Q: The target is the inhibitor of vertebrate lysozyme from Acetobacter, possibly just one domain of it: MKHILLLTGLALGLAGAATAHAESGKKQASAMDLSNYAAEVAQNPKNATAYRTMAALPDWVKTGRGTSSPTRPITISGKRYLVGHICEPHNCAQNQMDVLFAEDGKKAWGLVSTHVGKTLYQLPLGDPDEALMTALLASYHAENPDEGKP

The starting design is a 65-residue minibinder: MLTKEEKKKLTKKLTKETVKILKEEGVEVDDEVLKFVKNQMRQGVKFGVPSEDAIKPVVDFLKSL

Folding the sequences together gives this model.
Amino acid sequence: MKHILLLTGLALGLAGAATAHAESGKKQASAMDLSNYAAEVAQNPKNATAYRTMAALPDWVKTGRGTSSPTRPITISGKRYLVGHICEPHNCAQNQMDVLFAEDGKKAWGLVSTHVGKTLYQLPLGDPDEALMTALLASYHAENPDEGKP
Amino acid sequence: MLTKEEKKKLTKKLTKETVKILKEEGVEVDDEVLKFVKNQMRQGVKFGVPSEDAIKPVVDFLKSL
């Protein structure tokens, strides 16, 4: 099992919720569309079977009903995917998952990242190969920028 | 390296060992948990992860649920 460095403190300090609150307070008007968010993509009929096949536990992973962010397209080895992030409600720093959806909706892959004490454990879902694993790890680090700093 | 058959046998052994530990720790092992454990041990064997390094994260994760 791979161990990733455990440091999380500076990301929270830099994110300094108080300094970012102005952006999050921007009203998005009534046309708020969450269909590109990872939890909604996981439940979309196009992807739902593949997502359920990949995900098993815990319940927020299985159902895709965690806190999530917008997916974005990426290209890996010439193929297109959507990458997204889902985490345990009210516990995102401790329990999170990065997810890849195949463009055709037939397969999904995940990387569950959980802290137990100071130790980070990462548990792959759906048998990602090394290229997919690299992309999932890159997504994790984008969401957790202070992990792995010297 | 291990043959395909040896990897399959090791996966089965690690799955049984992990299930035993989970039951000793009071974690309910239904079919869904068992499938999750099997898949995690198979991935660990595929990547050559030492047995205790494959088992411990899975146990700790399932206990944290």

How does it sit on the target?

A: The helical binder has no placement that can be trusted, so no contacts can be assigned to it. All structures and outcomes here are computed, and none has been tested experimentally.

Q: What happens when the binder takes E32V in helix 2 and F61Q in helix 3?

A: The mutant underperforms the starting design in silico. It trades an acid for a small hydrophobic side chain and an aromatic ring for an amide. With both poses uncertain, contacts cannot say why.

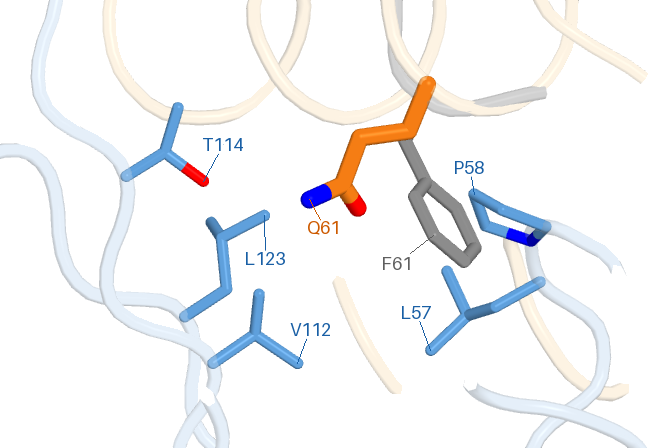
F61Q near target L57, P58, V112, T114 and L123, with the old binder overlaid on the new pose; close-ups show old side chains in gray, new ones in orange and target residues in blue. The close-ups each come from a single predicted structure, whose polar contacts are dashed; the text counts only contacts that most of the models share.

Q: What about F61D alone?

A: Predicted affinity is lower than for the start. A short, charged side chain replaces the ring, and the binder still finds no definite seat.

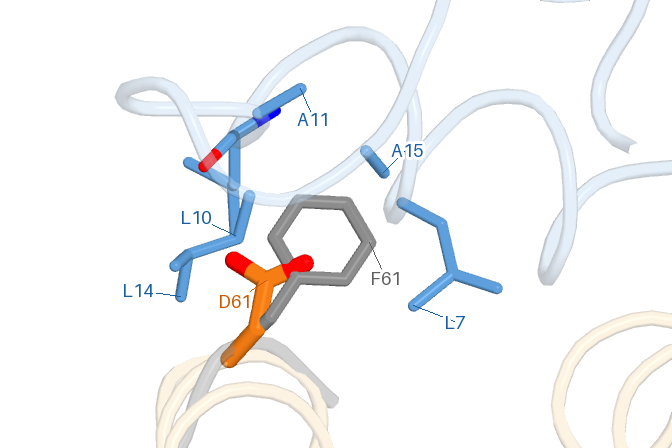
F61D with target L7, L10, A11, L14 and A15, the old binder overlaid on the new pose.

Q: And F61A?

A: It is predicted to bind worse. Alanine removes the ring without adding charge, and the placement stays unresolved.

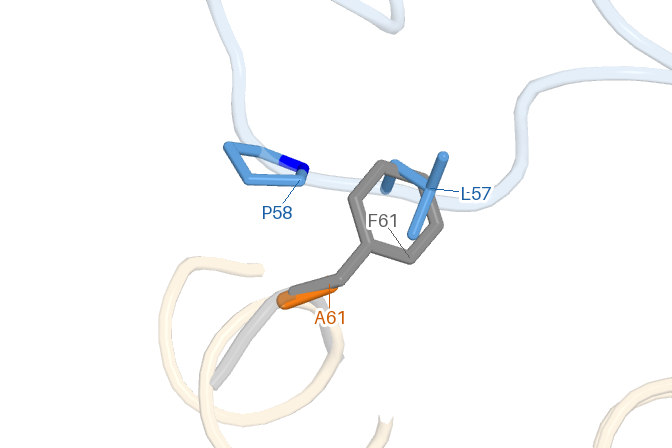
F61A with target L57 and P58, the old binder overlaid on the new pose.

Q: How does F47S in helix 2 fare with K56L in helix 3?

A: The pair is computed to be unfavorable. One mutation gives up hydrophobic bulk and the other a positive charge, but without a reliable pose neither can be tied to the target.

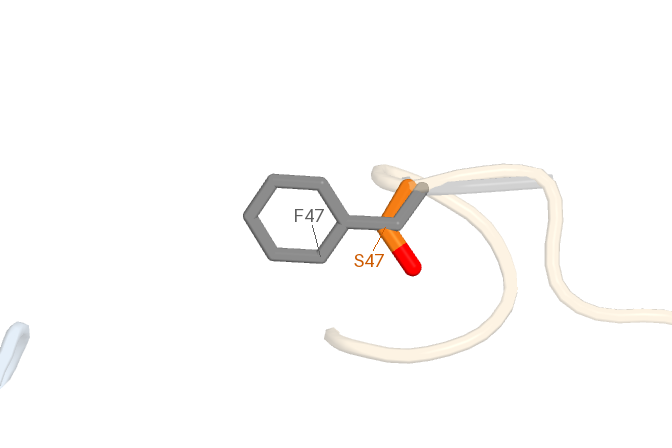
F47S, the old binder overlaid on the new pose, with no target residue close enough to draw.

Q: What if F61D is combined with L65V, at the binder's tail?

A: This mutant underperforms in silico, as F61D does alone. Shortening the terminal leucine leaves the pose unsettled, so the starting design remains the baseline.

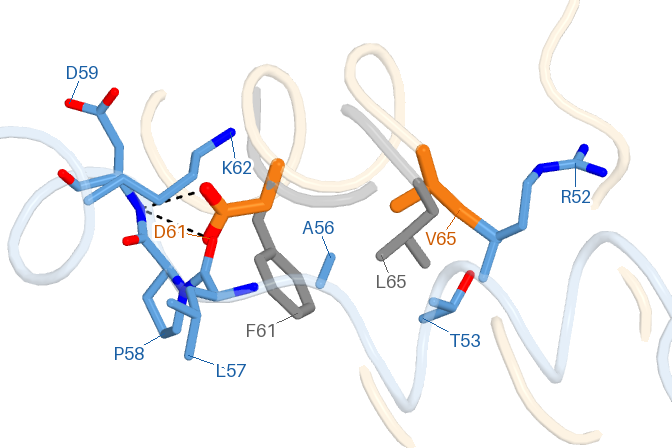
F61D and L65V with target R52, T53, A56, L57, P58, D59 and K62, the old binder overlaid on the new pose.

Q: What does F61Y do?

A: Predicted affinity is far higher, and this becomes the baseline. The binder now has a defined pose, with Y61 resting against target V112, T114 and L123 and hydrogen bonding to the backbone of target L57. Tyrosine differs from phenylalanine only by a hydroxyl, so that bond plausibly fixes the ring in place on a largely hydrophobic patch of strand residues.

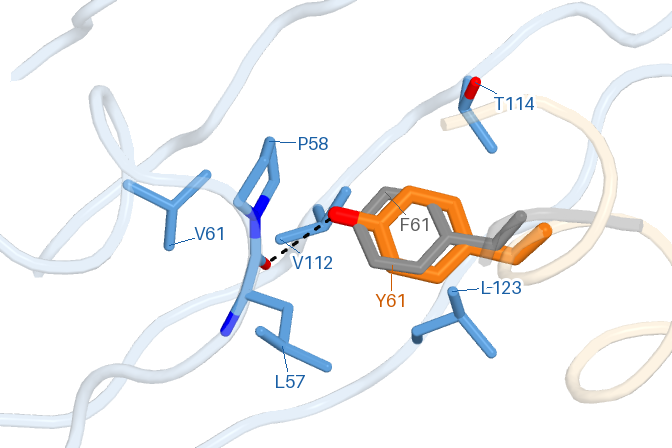
F61Y with target L57, P58, V61, V112, T114 and L123.

Q: From there, what about Y61M?

A: It is predicted to bind far worse than the baseline. Methionine touches target P58 and L123, but loses V112, T114 and the backbone hydrogen bond. Hydrophobic character alone appears insufficient here.

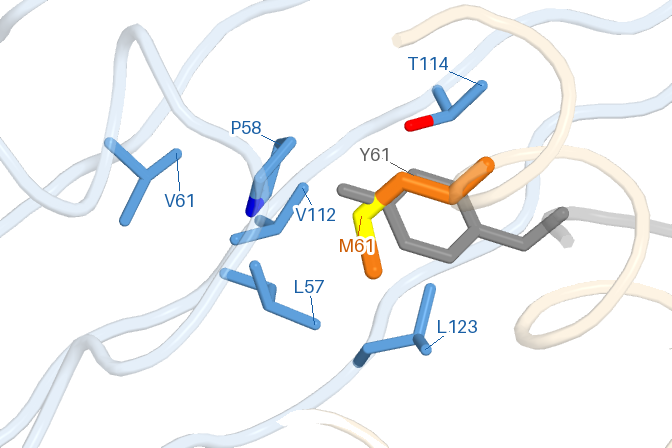
Y61M with target L57, P58, V61, V112, T114 and L123.

Q: How does R42K in helix 2 compare?

A: The mutation is computed to be strongly unfavorable. Binder R42 forms a salt bridge with target D127, which the lysine only grazes. Binder K46 picks up a bridge to D127, while F36 and S64 gain contacts with target L125 and V116, without making up the difference. Arginine's longer reach and broad charged group may suit this spot better.

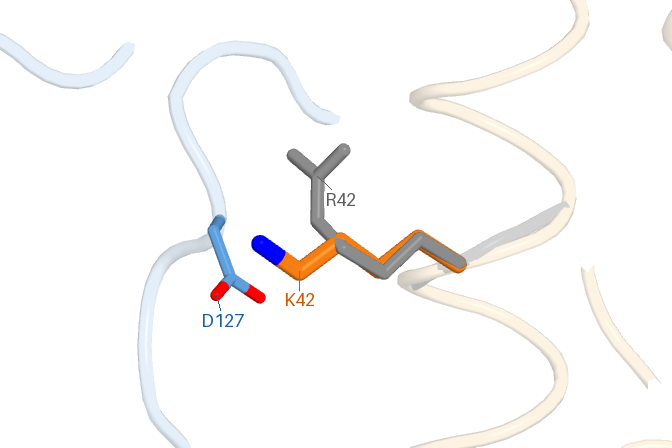
R42K with target D127, the old binder overlaid on the new pose.

Q: What about Q43M in helix 2 together with P57M in helix 3?

A: The mutant outperforms the baseline in silico, and both mutations are carried forward. Binder Q43 lies against target P124 and D127 and hydrogen bonds to their backbone; M43 gives up those bonds but extends its contact to P128. Binder M57 keeps the proline's contact with target Y121 and adds L123. Elsewhere, binder F36 meets L123, and K46 gains a salt bridge to D127 and a hydrogen bond to the P128 backbone.

Methionine may fit well along the target's prolines, and removing a binder proline may steady helix 3, but neither mutation can be credited separately.

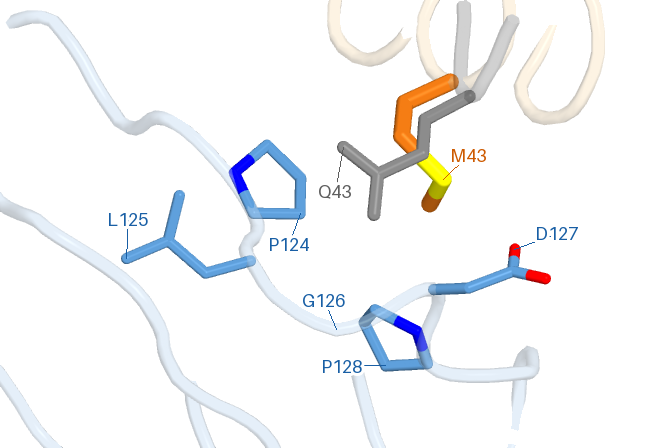
Q43M with target P124, L125, G126, D127 and P128.

Q: What is the effect of M41Q in helix 2?

A: Predicted affinity is about the same, and the baseline stands. Neither side chain keeps up any contact with the target, which probably explains the tolerance.

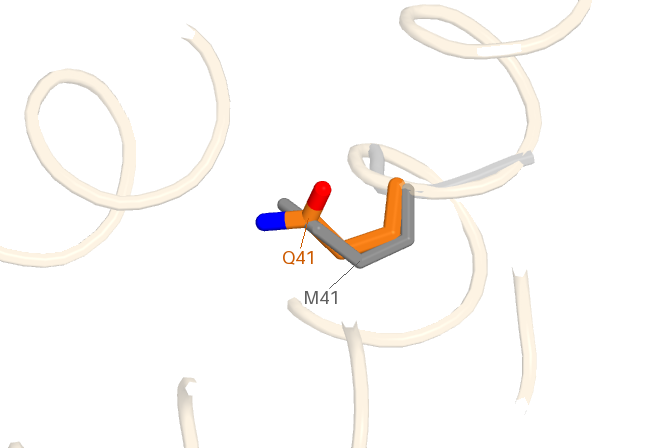
M41Q, with no target residue close enough to draw.

Q: And R42K with M43L?

A: This mutant is predicted to bind worse. Binder L43 keeps target P124 and D127 but loses P128, while binder E32 gains close contact with target K62. The branched leucine may lack methionine's reach, though R42K could account for the drop. K42 does retain the D127 salt bridge here, so a broken bridge cannot be a general explanation for lysine's showing.

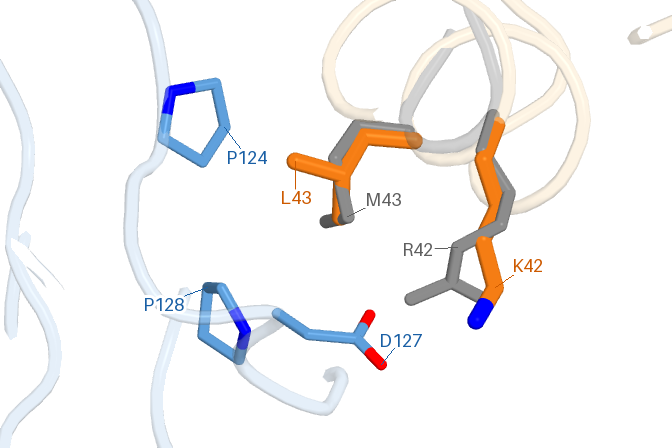
M43L and R42K with target P124, D127 and P128.

Q: How does F36L in helix 2 do alongside Y61F?

A: The combination is computed to be unfavorable. Binder F36 rests on target A56 and L123, whereas leucine only brushes them and L125. F61 keeps target T114 and L123 but loses V112 and the bond to the L57 backbone. Binder E32 again gains contact with target K62. The result fits the earlier value of the tyrosine hydroxyl, although the smaller side chain at 36 may share the cost.

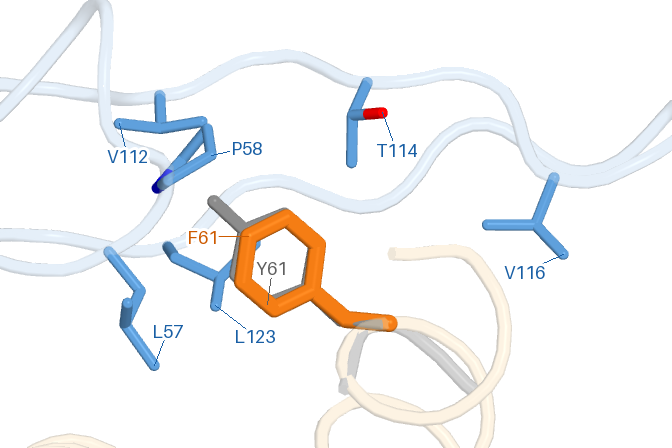
Y61F with target L57, P58, V112, T114, V116 and L123.

Q: What comes of F47V?

A: Predicted affinity is lower. The binder's ring lies across target D129, E130 and M133, where a loop leads into a helix, and valine makes no lasting contact. Binder K46 also loses its bonds to D127 and P128, and L65 loses target L57. A large side chain at 47 seems to help seat the rest of the interface.

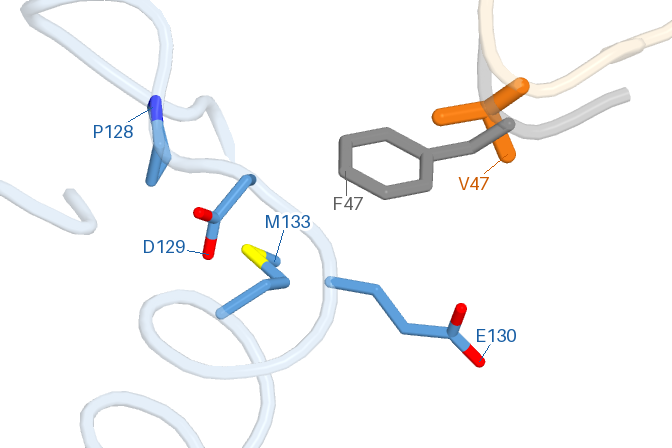
F47V with target P128, D129, E130 and M133.

Q: What about E32D with K46G, both in helix 2?

A: The mutant underperforms in silico. Binder D32 keeps the salt bridge to target K62 but, being shorter, no longer touches target L57. Glycine at 46 gives up the D127 bridge and the P128 backbone bond, and may also loosen the helix. Binder F47 loses target D129, while F36 gains L125. Either mutation could contribute.

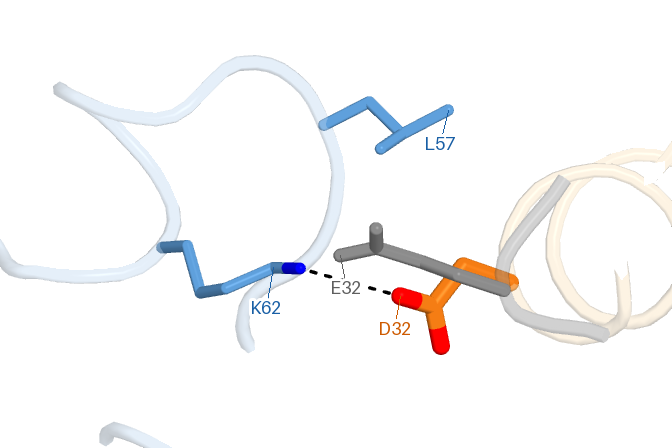
E32D with target L57 and K62.

Q: How does Q40N in helix 2 fare with L62M in helix 3?

A: It is predicted to bind much worse. Binder Q40 touches target L123 and hydrogen bonds to the P124 backbone; asparagine, one carbon shorter, keeps only the L123 contact. Binder M62 settles against target L57, which the leucine hardly reaches, and E32 and F36 gain contacts with target K62 and L125. The lost hydrogen bond is a likely cause, though the pairing leaves that open.

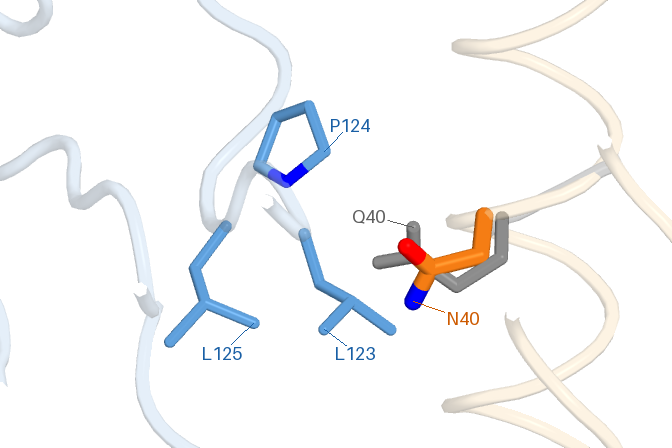
Q40N with target L123, P124 and L125.

Q: What does K23R in helix 1 do?

A: It is computed to be roughly neutral and is not kept. The charge is preserved, and neither residue engages the target consistently.

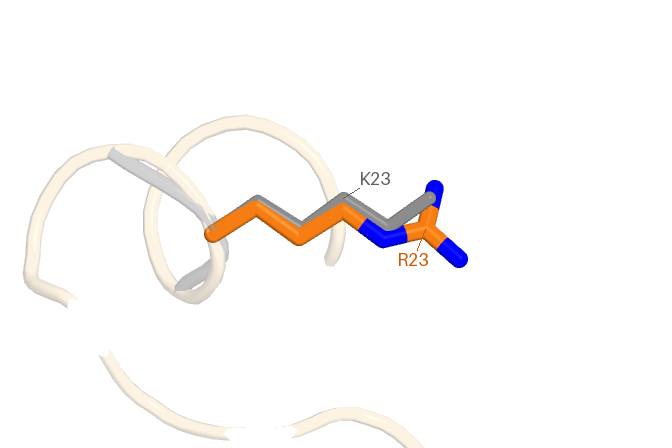
K23R, the old binder overlaid on the new pose, with no target residue close enough to draw.

Q: And Q40N together with R42K?

A: Predicted affinity is far lower. N40 again touches target L123 but misses the P124 backbone, K42 keeps the D127 salt bridge, and binder F36 loses target A56. Both mutants with Q40N fall steeply, suggesting that glutamine's length matters, but R42K also falls steeply alone, so their shares cannot be separated.

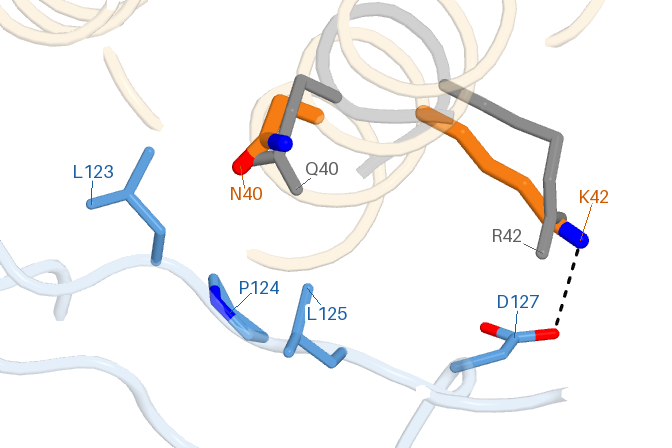
Q40N and R42K with target L123, P124, L125 and D127.

Q: What about K56R in helix 3?

A: It performs about the same in silico, and the baseline stays. Lysine and arginine both only skim target Y121, so the exchange alters little.

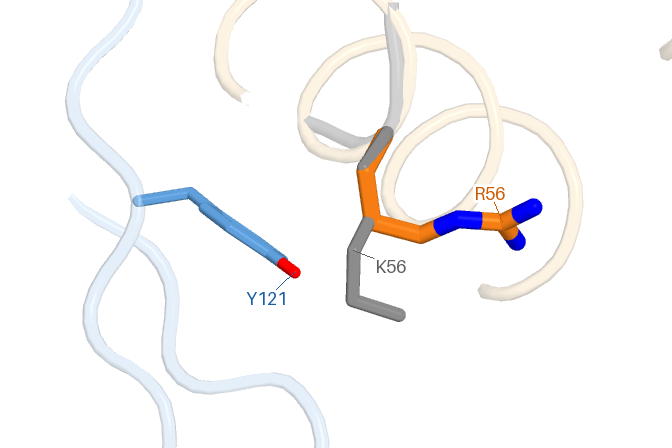
K56R with target Y121.

Q: How does E32F do with K46L?

A: The pair is computed to be highly unfavorable. Binder F32 loses the salt bridge to target K62 and the contact with target L57, and merely grazes A56. L46 has no stable contact, forfeiting the bonds to D127 and P128. Hydrophobic side chains seem poor substitutes where the target offers charged partners, though neither mutation is isolated.

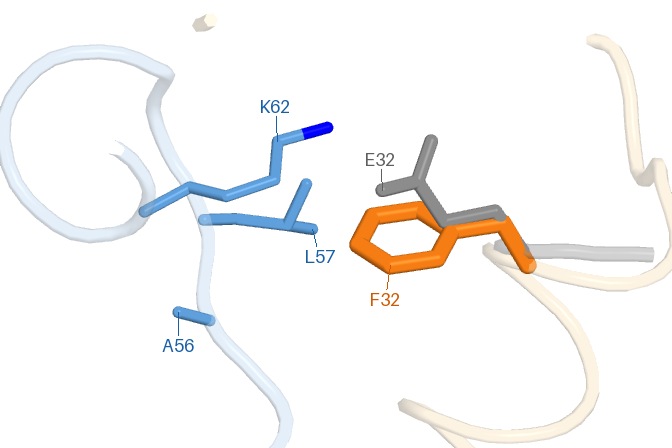
E32F with target A56, L57 and K62.

Q: Which design is best overall?

A: The one carrying F61Y, Q43M and P57M. It is predicted to bind far better than the start, with a confidently modelled interface: MLTKEEKKKLTKKLTKETVKILKEEGVEVDDEVLKFVKNQMRMGVKFGVPSEDAIKMVVDYLKSL

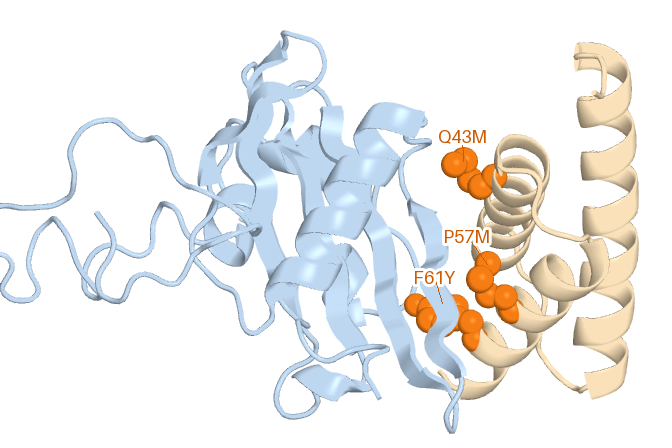
The whole final complex, with the target in pale blue, the binder in pale orange and side chains that differ from the start as orange spheres.

Q: What does this target want from a binder?

A: The predictions favor a tyrosine at binder position 61, with its ring on target V112, T114 and L123 and a hydrogen bond to the L57 backbone. Hydrophobic side chains surround it: binder F36 on target A56 and L123, M57 on Y121 and L123, and L65 on L57 and P58. Binder D60 hydrogen bonds to target Y121 and S64 touches V116, though neither is varied.

Along the target's stretch from P124 to M133, the predictions favor long side chains on helix 2: glutamine at 40 to reach the P124 backbone, arginine at 42 and lysine at 46 for D127, methionine at 43 against the prolines, and phenylalanine at 47 over D129, E130 and M133. Glutamate at 32 pairs with target K62. The evidence is most direct for binder positions 42, 47 and 61, which are each mutated alone; support for 32, 36, 40, 43, 46 and 57 comes from paired mutations.

Binder positions 23, 41 and 56 tolerate the substitutions tried, with no predicted gain. The changes to avoid are replacing Y61, shortening the side chains that reach the target, even when lysine preserves arginine's charge, and stripping the charges that face target K62 and D127.